# A nanobody on the helices of a SWIM-type domain

The surface this nanobody covers is largely helical, mixing oily patches with polar and charged side chains. It belongs to a SWIM-type domain-containing protein from Euthyneura.

Target: MKTSEAAKKIEDTAEQLIAEVKRSYSVNKQLSDDLLSTLSFFFQSSLLPALELVEKSSVCHVTSPSSRSLYQVIGASGTPYTCFPGLKYCSCPAYQFSVLRKDTHMMCKHVLALRLAEAMDKLKPLQVSDSEIASMISDMD

Starting nanobody: QVQLQESGGGLVQPGGSLRLSCAASGTDLSDSLVGWYRQAPGKERELVASILVSDITFYAESVEGRFTISRDNVKNTLYLQMNSLKPEDTAMYYCRDQESESWGQGTQVTVSS

Numbering runs sequentially along each chain, without an antibody numbering scheme. All structures and binding effects here are model predictions, so experiments could tell a different story.

The binder's CDR2 loop lies across the target's T13, Q16, L17, T38 and F42. Its framework reaches S37 and F41, and joins CDR1 and CDR3 around the target's D34. Every edit is to the binder, and each variant is compared with the baseline, the best design so far.

## CDR2 and neighboring loops

Do S50L, I56F and Y59R give the target a stronger partner? Prediction: no, a weaker one. In the baseline's CDR2, S50 hydrogen-bonds to target T38, I56 rests against T13 and Q16, and Y59 grazes F41. Leucine cannot make that hydrogen bond, but the variant has no reliable pose and the blame cannot be divided.

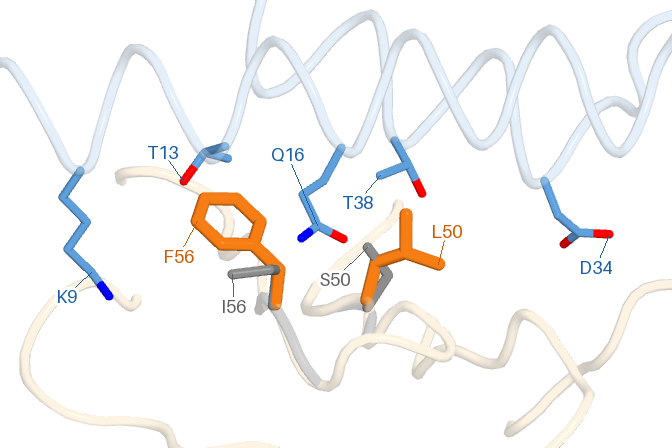
I56F and S50L are overlaid on the baseline pose near target T13, Q16 and T38, with old side chains gray, new ones orange and target residues blue. These views use one predicted model apiece and draw its polar contacts as dashes; the description keeps to bonds found in a majority of the models.

Where does V53I stand against the baseline? Prediction: behind it. This CDR2 valine only brushes target R23, yet adding one carbon leaves the pose uncertain. Space may be tight, though so light a contact explains little.

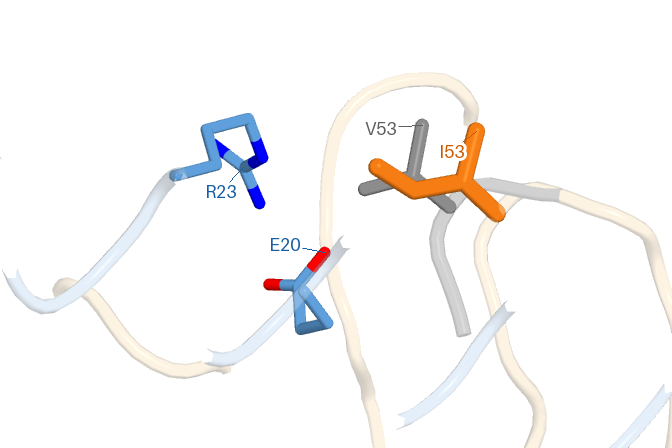
V53I is shown near target E20 and R23.

True or false: L33T weakens binding. Prediction: true. In CDR1, L33 nestles against target D34 and L35. Threonine is shorter and more polar, so it probably covers L35 less well, although its placement is unresolved.

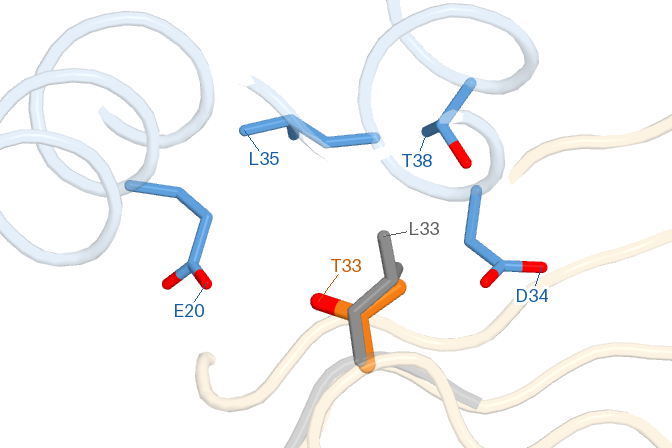
L33T is overlaid on the baseline pose near target D34 and L35.

How do L52R, V53F and D97I alter the interaction? Prediction: they diminish it. L52 lies against target Q16 and L17, while V53 skims R23 and CDR3's D97 skims D34. No dependable pose emerges, but burying arginine beside an oily leucine could be costly.

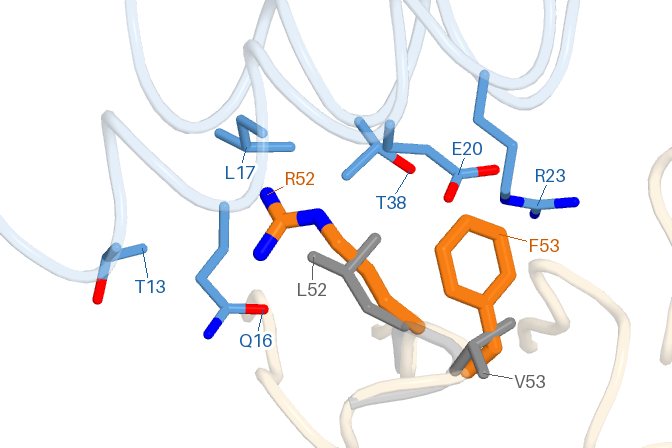
L52R and V53F are overlaid on the baseline pose near target Q16, L17 and R23.

## CDR3 and the edge of CDR2

Is binding lower or higher after I56Q, Q98S and E99D? Prediction: higher, making this the baseline. Q56 keeps isoleucine's packing on target T13 and Q16. Position 98 trades a hydrogen bond to target E20 for one to D34, against which both S98 and the binder's R96 now pack. D99 forms a salt bridge with target R23, where E99 had no lasting contact. Any of these could contribute.

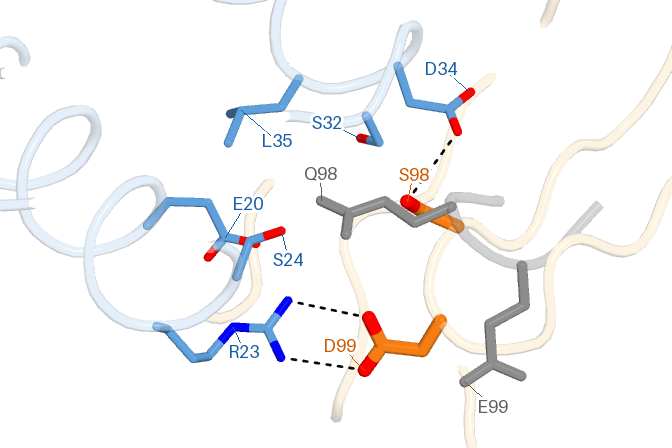
Q98S and E99D are shown near target E20, R23 and D34.

Does the reversal Q56I make a stronger partner? Prediction: no, a weaker one, with an uncertain pose. This isolates glutamine as the better choice in this background. Both residues can pack against target T13 and Q16, so an amide may simply suit these polar neighbors better.

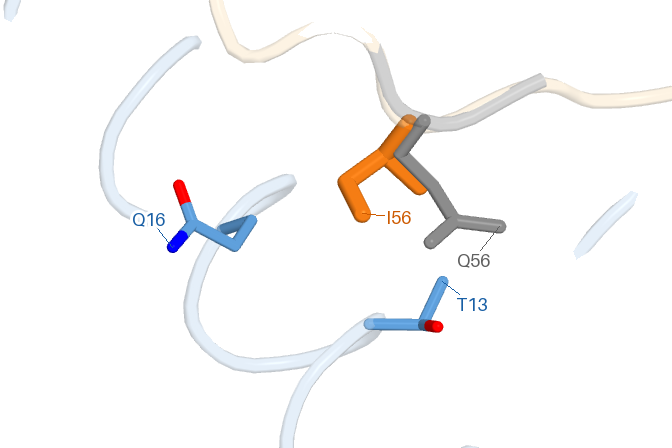
Q56I is shown beside target T13 and Q16.

Where does the variant with D31Q, S98N and D99E stand? Prediction: far behind the baseline. CDR1's D31 sits lightly against target R23, S98 bonds to D34, and D99 pairs with R23. Longer side chains at 98 and 99 may misalign those bonds, but there is no trustworthy pose to check.

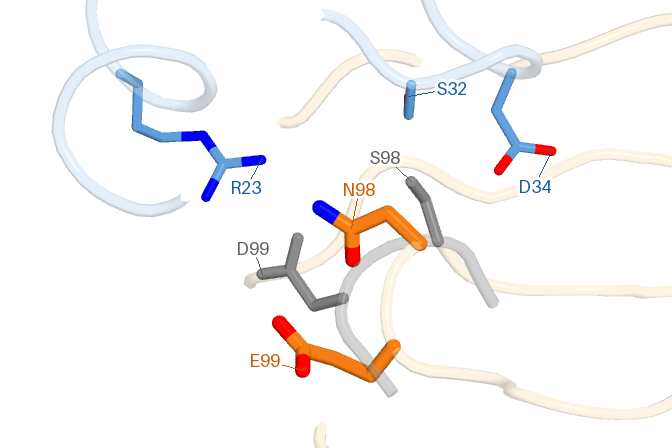
S98N and D99E are overlaid on the baseline pose near target R23, S32 and D34.

## Along CDR1 and CDR2

True or false: L52M, V53I and Y59L weaken binding. Prediction: true, by a lot. L52 now packs against target Q16, L17 and E20, and V53 against R23, while Y59 grazes F41. The replacements are all hydrophobic, yet no clear pose results, suggesting that shape matters too.

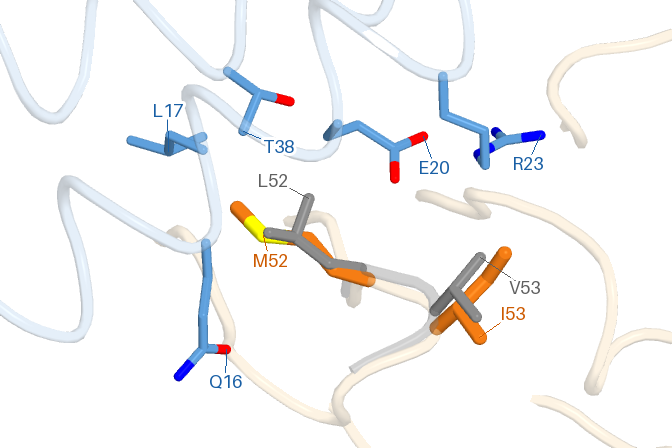
L52M and V53I are overlaid on the baseline pose near target L17, E20 and R23.

How do L33F, Y59D and D99S alter the interaction? Prediction: they greatly diminish it, leaving the pose in doubt. Serine lacks the charge for D99's salt bridge to target R23. Phenylalanine may also crowd D34 and L35, while aspartate is an unpromising neighbor for the target's oily F41.

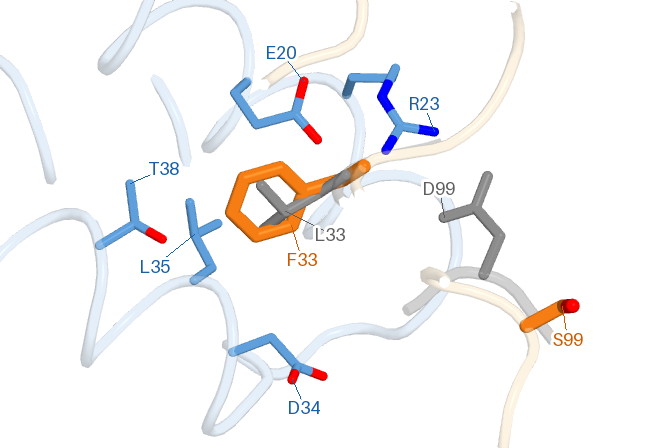
L33F and D99S are overlaid on the baseline pose near target R23, D34 and L35.

Is binding lower or higher after D31N, S54D and Y59F? Prediction: much lower, with no settled pose. D31 and Y59 make only glancing contacts, whereas S54 hydrogen-bonds to target Q16. Replacing its hydroxyl with a charge is a plausible but untested cause.

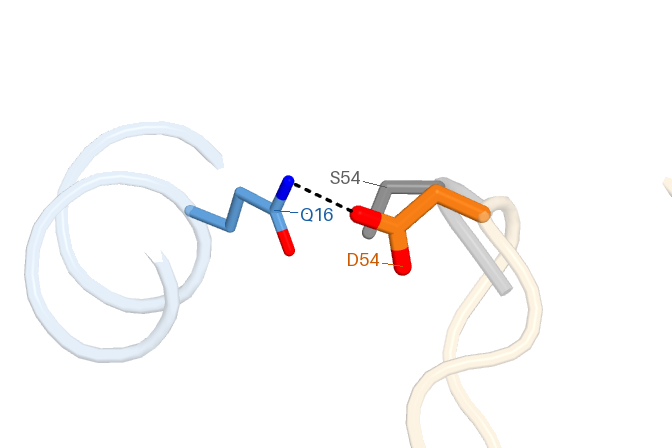
S54D is shown beside target Q16.

## The far end of CDR3

Does E101K give the target a stronger partner? Prediction: yes, much stronger, and it becomes the baseline. E101 has no steady contact, and lysine merely brushes target N28. Reversing the charge might improve longer-range electrostatics, but the contacts do not account for the gain.

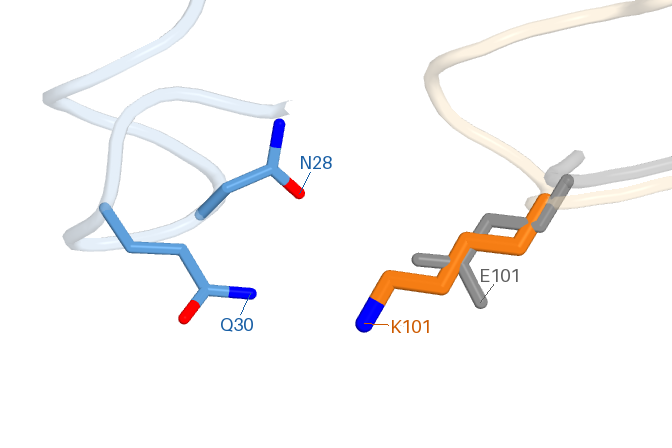
E101K is shown near target N28 and Q30.

## Around target T38 and R23

Where does the variant with S32I, L33I and S50N stand? Prediction: far behind the baseline. The binder's S32 skims target R23, L33 covers D34 and L35, and S50 bonds to T38. Branching close to the backbone may fit poorly at 33, as with threonine, but the pose is too uncertain to tell.

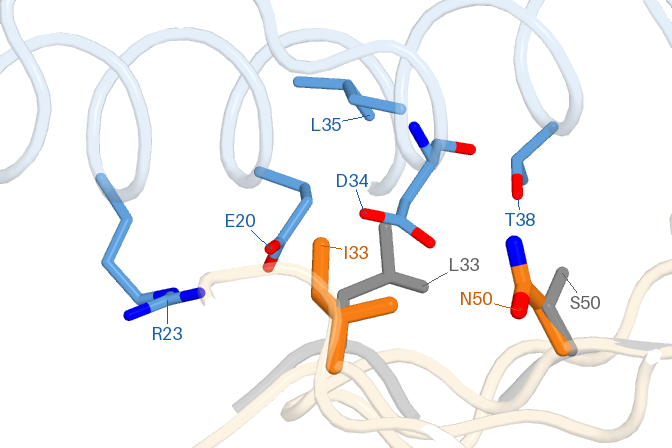
L33I and S50N are overlaid on the baseline pose near target D34, L35 and T38.

True or false: S50D, V53Q and F58Y weaken binding. Prediction: true, severely. S50 and V53 meet target T38 and R23, while F58 sits among T13, L17, T38, F41 and F42. Added charge and a hydroxyl may be unwelcome around this largely oily patch, though no reliable pose confirms it.

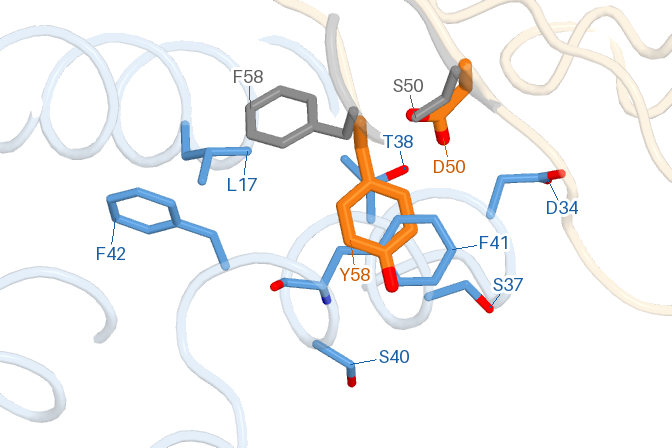
F58Y and S50D are overlaid on the baseline pose near target L17, T38, F41 and F42.

How do D31L, V34M and D55G alter the interaction? Prediction: they enhance it, and all three carry forward. Position 31 exchanges a backbone hydrogen bond with target R23 for a faint touch. Binder positions 34 and 55 make no steady contact before or after. Q56 gains a hydrogen bond to target Q16, so the benefit may be indirect.

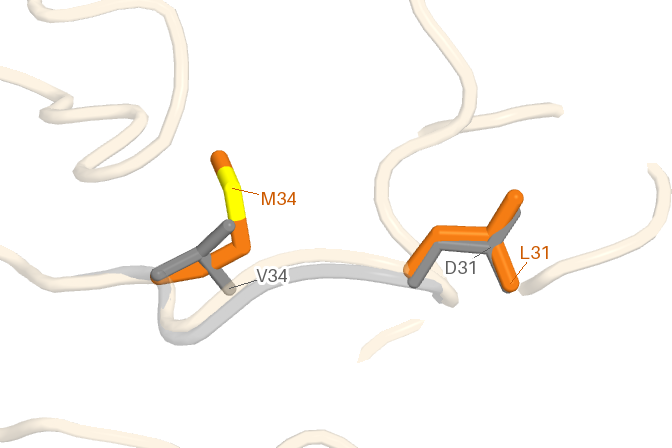
D31L and V34M are shown with no target residue close enough to draw.

Is binding lower or higher after S32A? Prediction: much lower. The binder loses this serine's slight touch on target R23, along with V53's packing on R23, Q56's bond to Q16 and S98's bond to the target's own S32. The missing hydroxyl may help organize the loops.

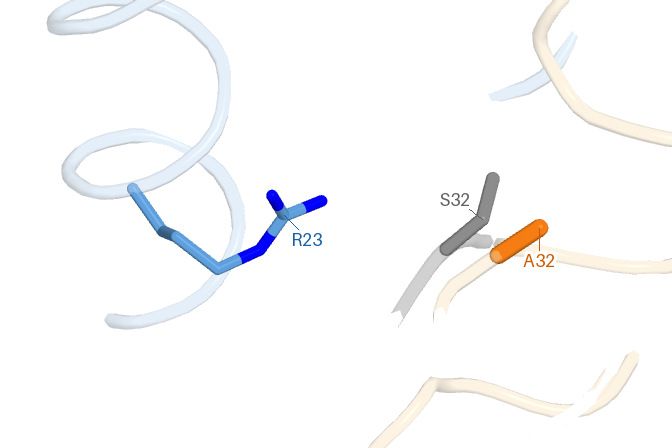
S32A is shown near target R23.

## Across the three loops

Do Q56I, F58L and D99E make a stronger partner? Prediction: no, a weaker one. I56 adds packing on target D12 but cannot hydrogen-bond to Q16. The smaller L58 touches T13 and F41, giving up L17, T38 and F42, and E99 loses the R23 salt bridge. The binder's L33 also shifts from D34 and L35 to T38, and L52 leaves E20.

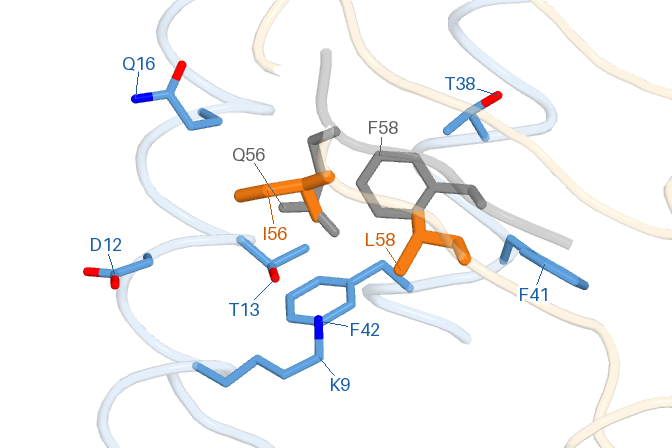
F58L and Q56I are shown near target D12, T13, Q16, F41 and F42.

Where does the variant with S32T, L52I and S98G stand? Prediction: about level, so the baseline stays. T32 keeps a hydroxyl and still grazes target R23, while I52 preserves leucine's contacts. G98 loses its bonds to target S32 and D34, and Q56 leaves Q16. New packing and a backbone hydrogen bond between V53 and target E20 may compensate.

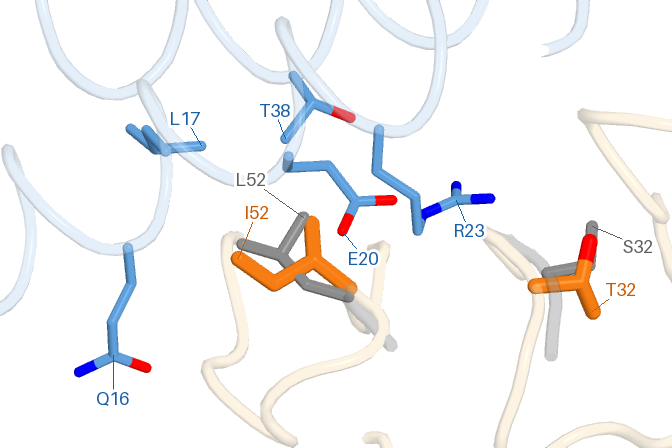
L52I and S32T are shown near target Q16, L17, E20 and R23.

## What this target wants

The best design carries D31L, V34M, D55G, I56Q, Q98S, E99D and E101K. It has a confidently modelled interface and is predicted to bind far better than the start.

Final nanobody: QVQLQESGGGLVQPGGSLRLSCAASGTDLSLSLMGWYRQAPGKERELVASILVSGQTFYAESVEGRFTISRDNVKNTLYLQMNSLKPEDTAMYYCRDSDSKSWGQGTQVTVSS

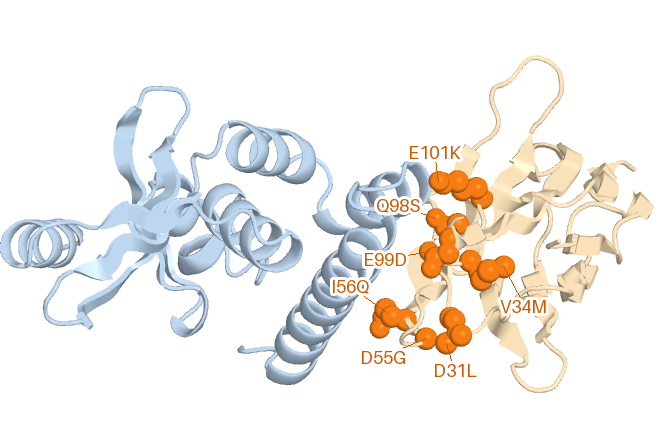
The final complex shows the target in pale blue and the binder in pale orange, with changed side chains as orange spheres.

The predictions favor hydrophobic binder residues over the target's helices: F58 on L17 and F42, L33 on L35, leucine or isoleucine at 52 on L17, and valine at 53 against R23. The framework's L47 and A60, never edited, cover F41.

Around these, the favored design uses polar side chains. S54 and Q56 bond to target Q16, S50 to T38, and Y37, R96 and S98 to D34, while the short acid D99 pairs with R23. Lysine at 101 and a small hydroxyl-bearing residue at binder position 32 are also favored, despite minimal contact.

The predictions argue against T33, I53, A32 and a return to I56, each tested alone. Larger residues at 50, replacements for F58 or Y59, and glutamate at 99 also look risky, though that evidence comes only from combined edits.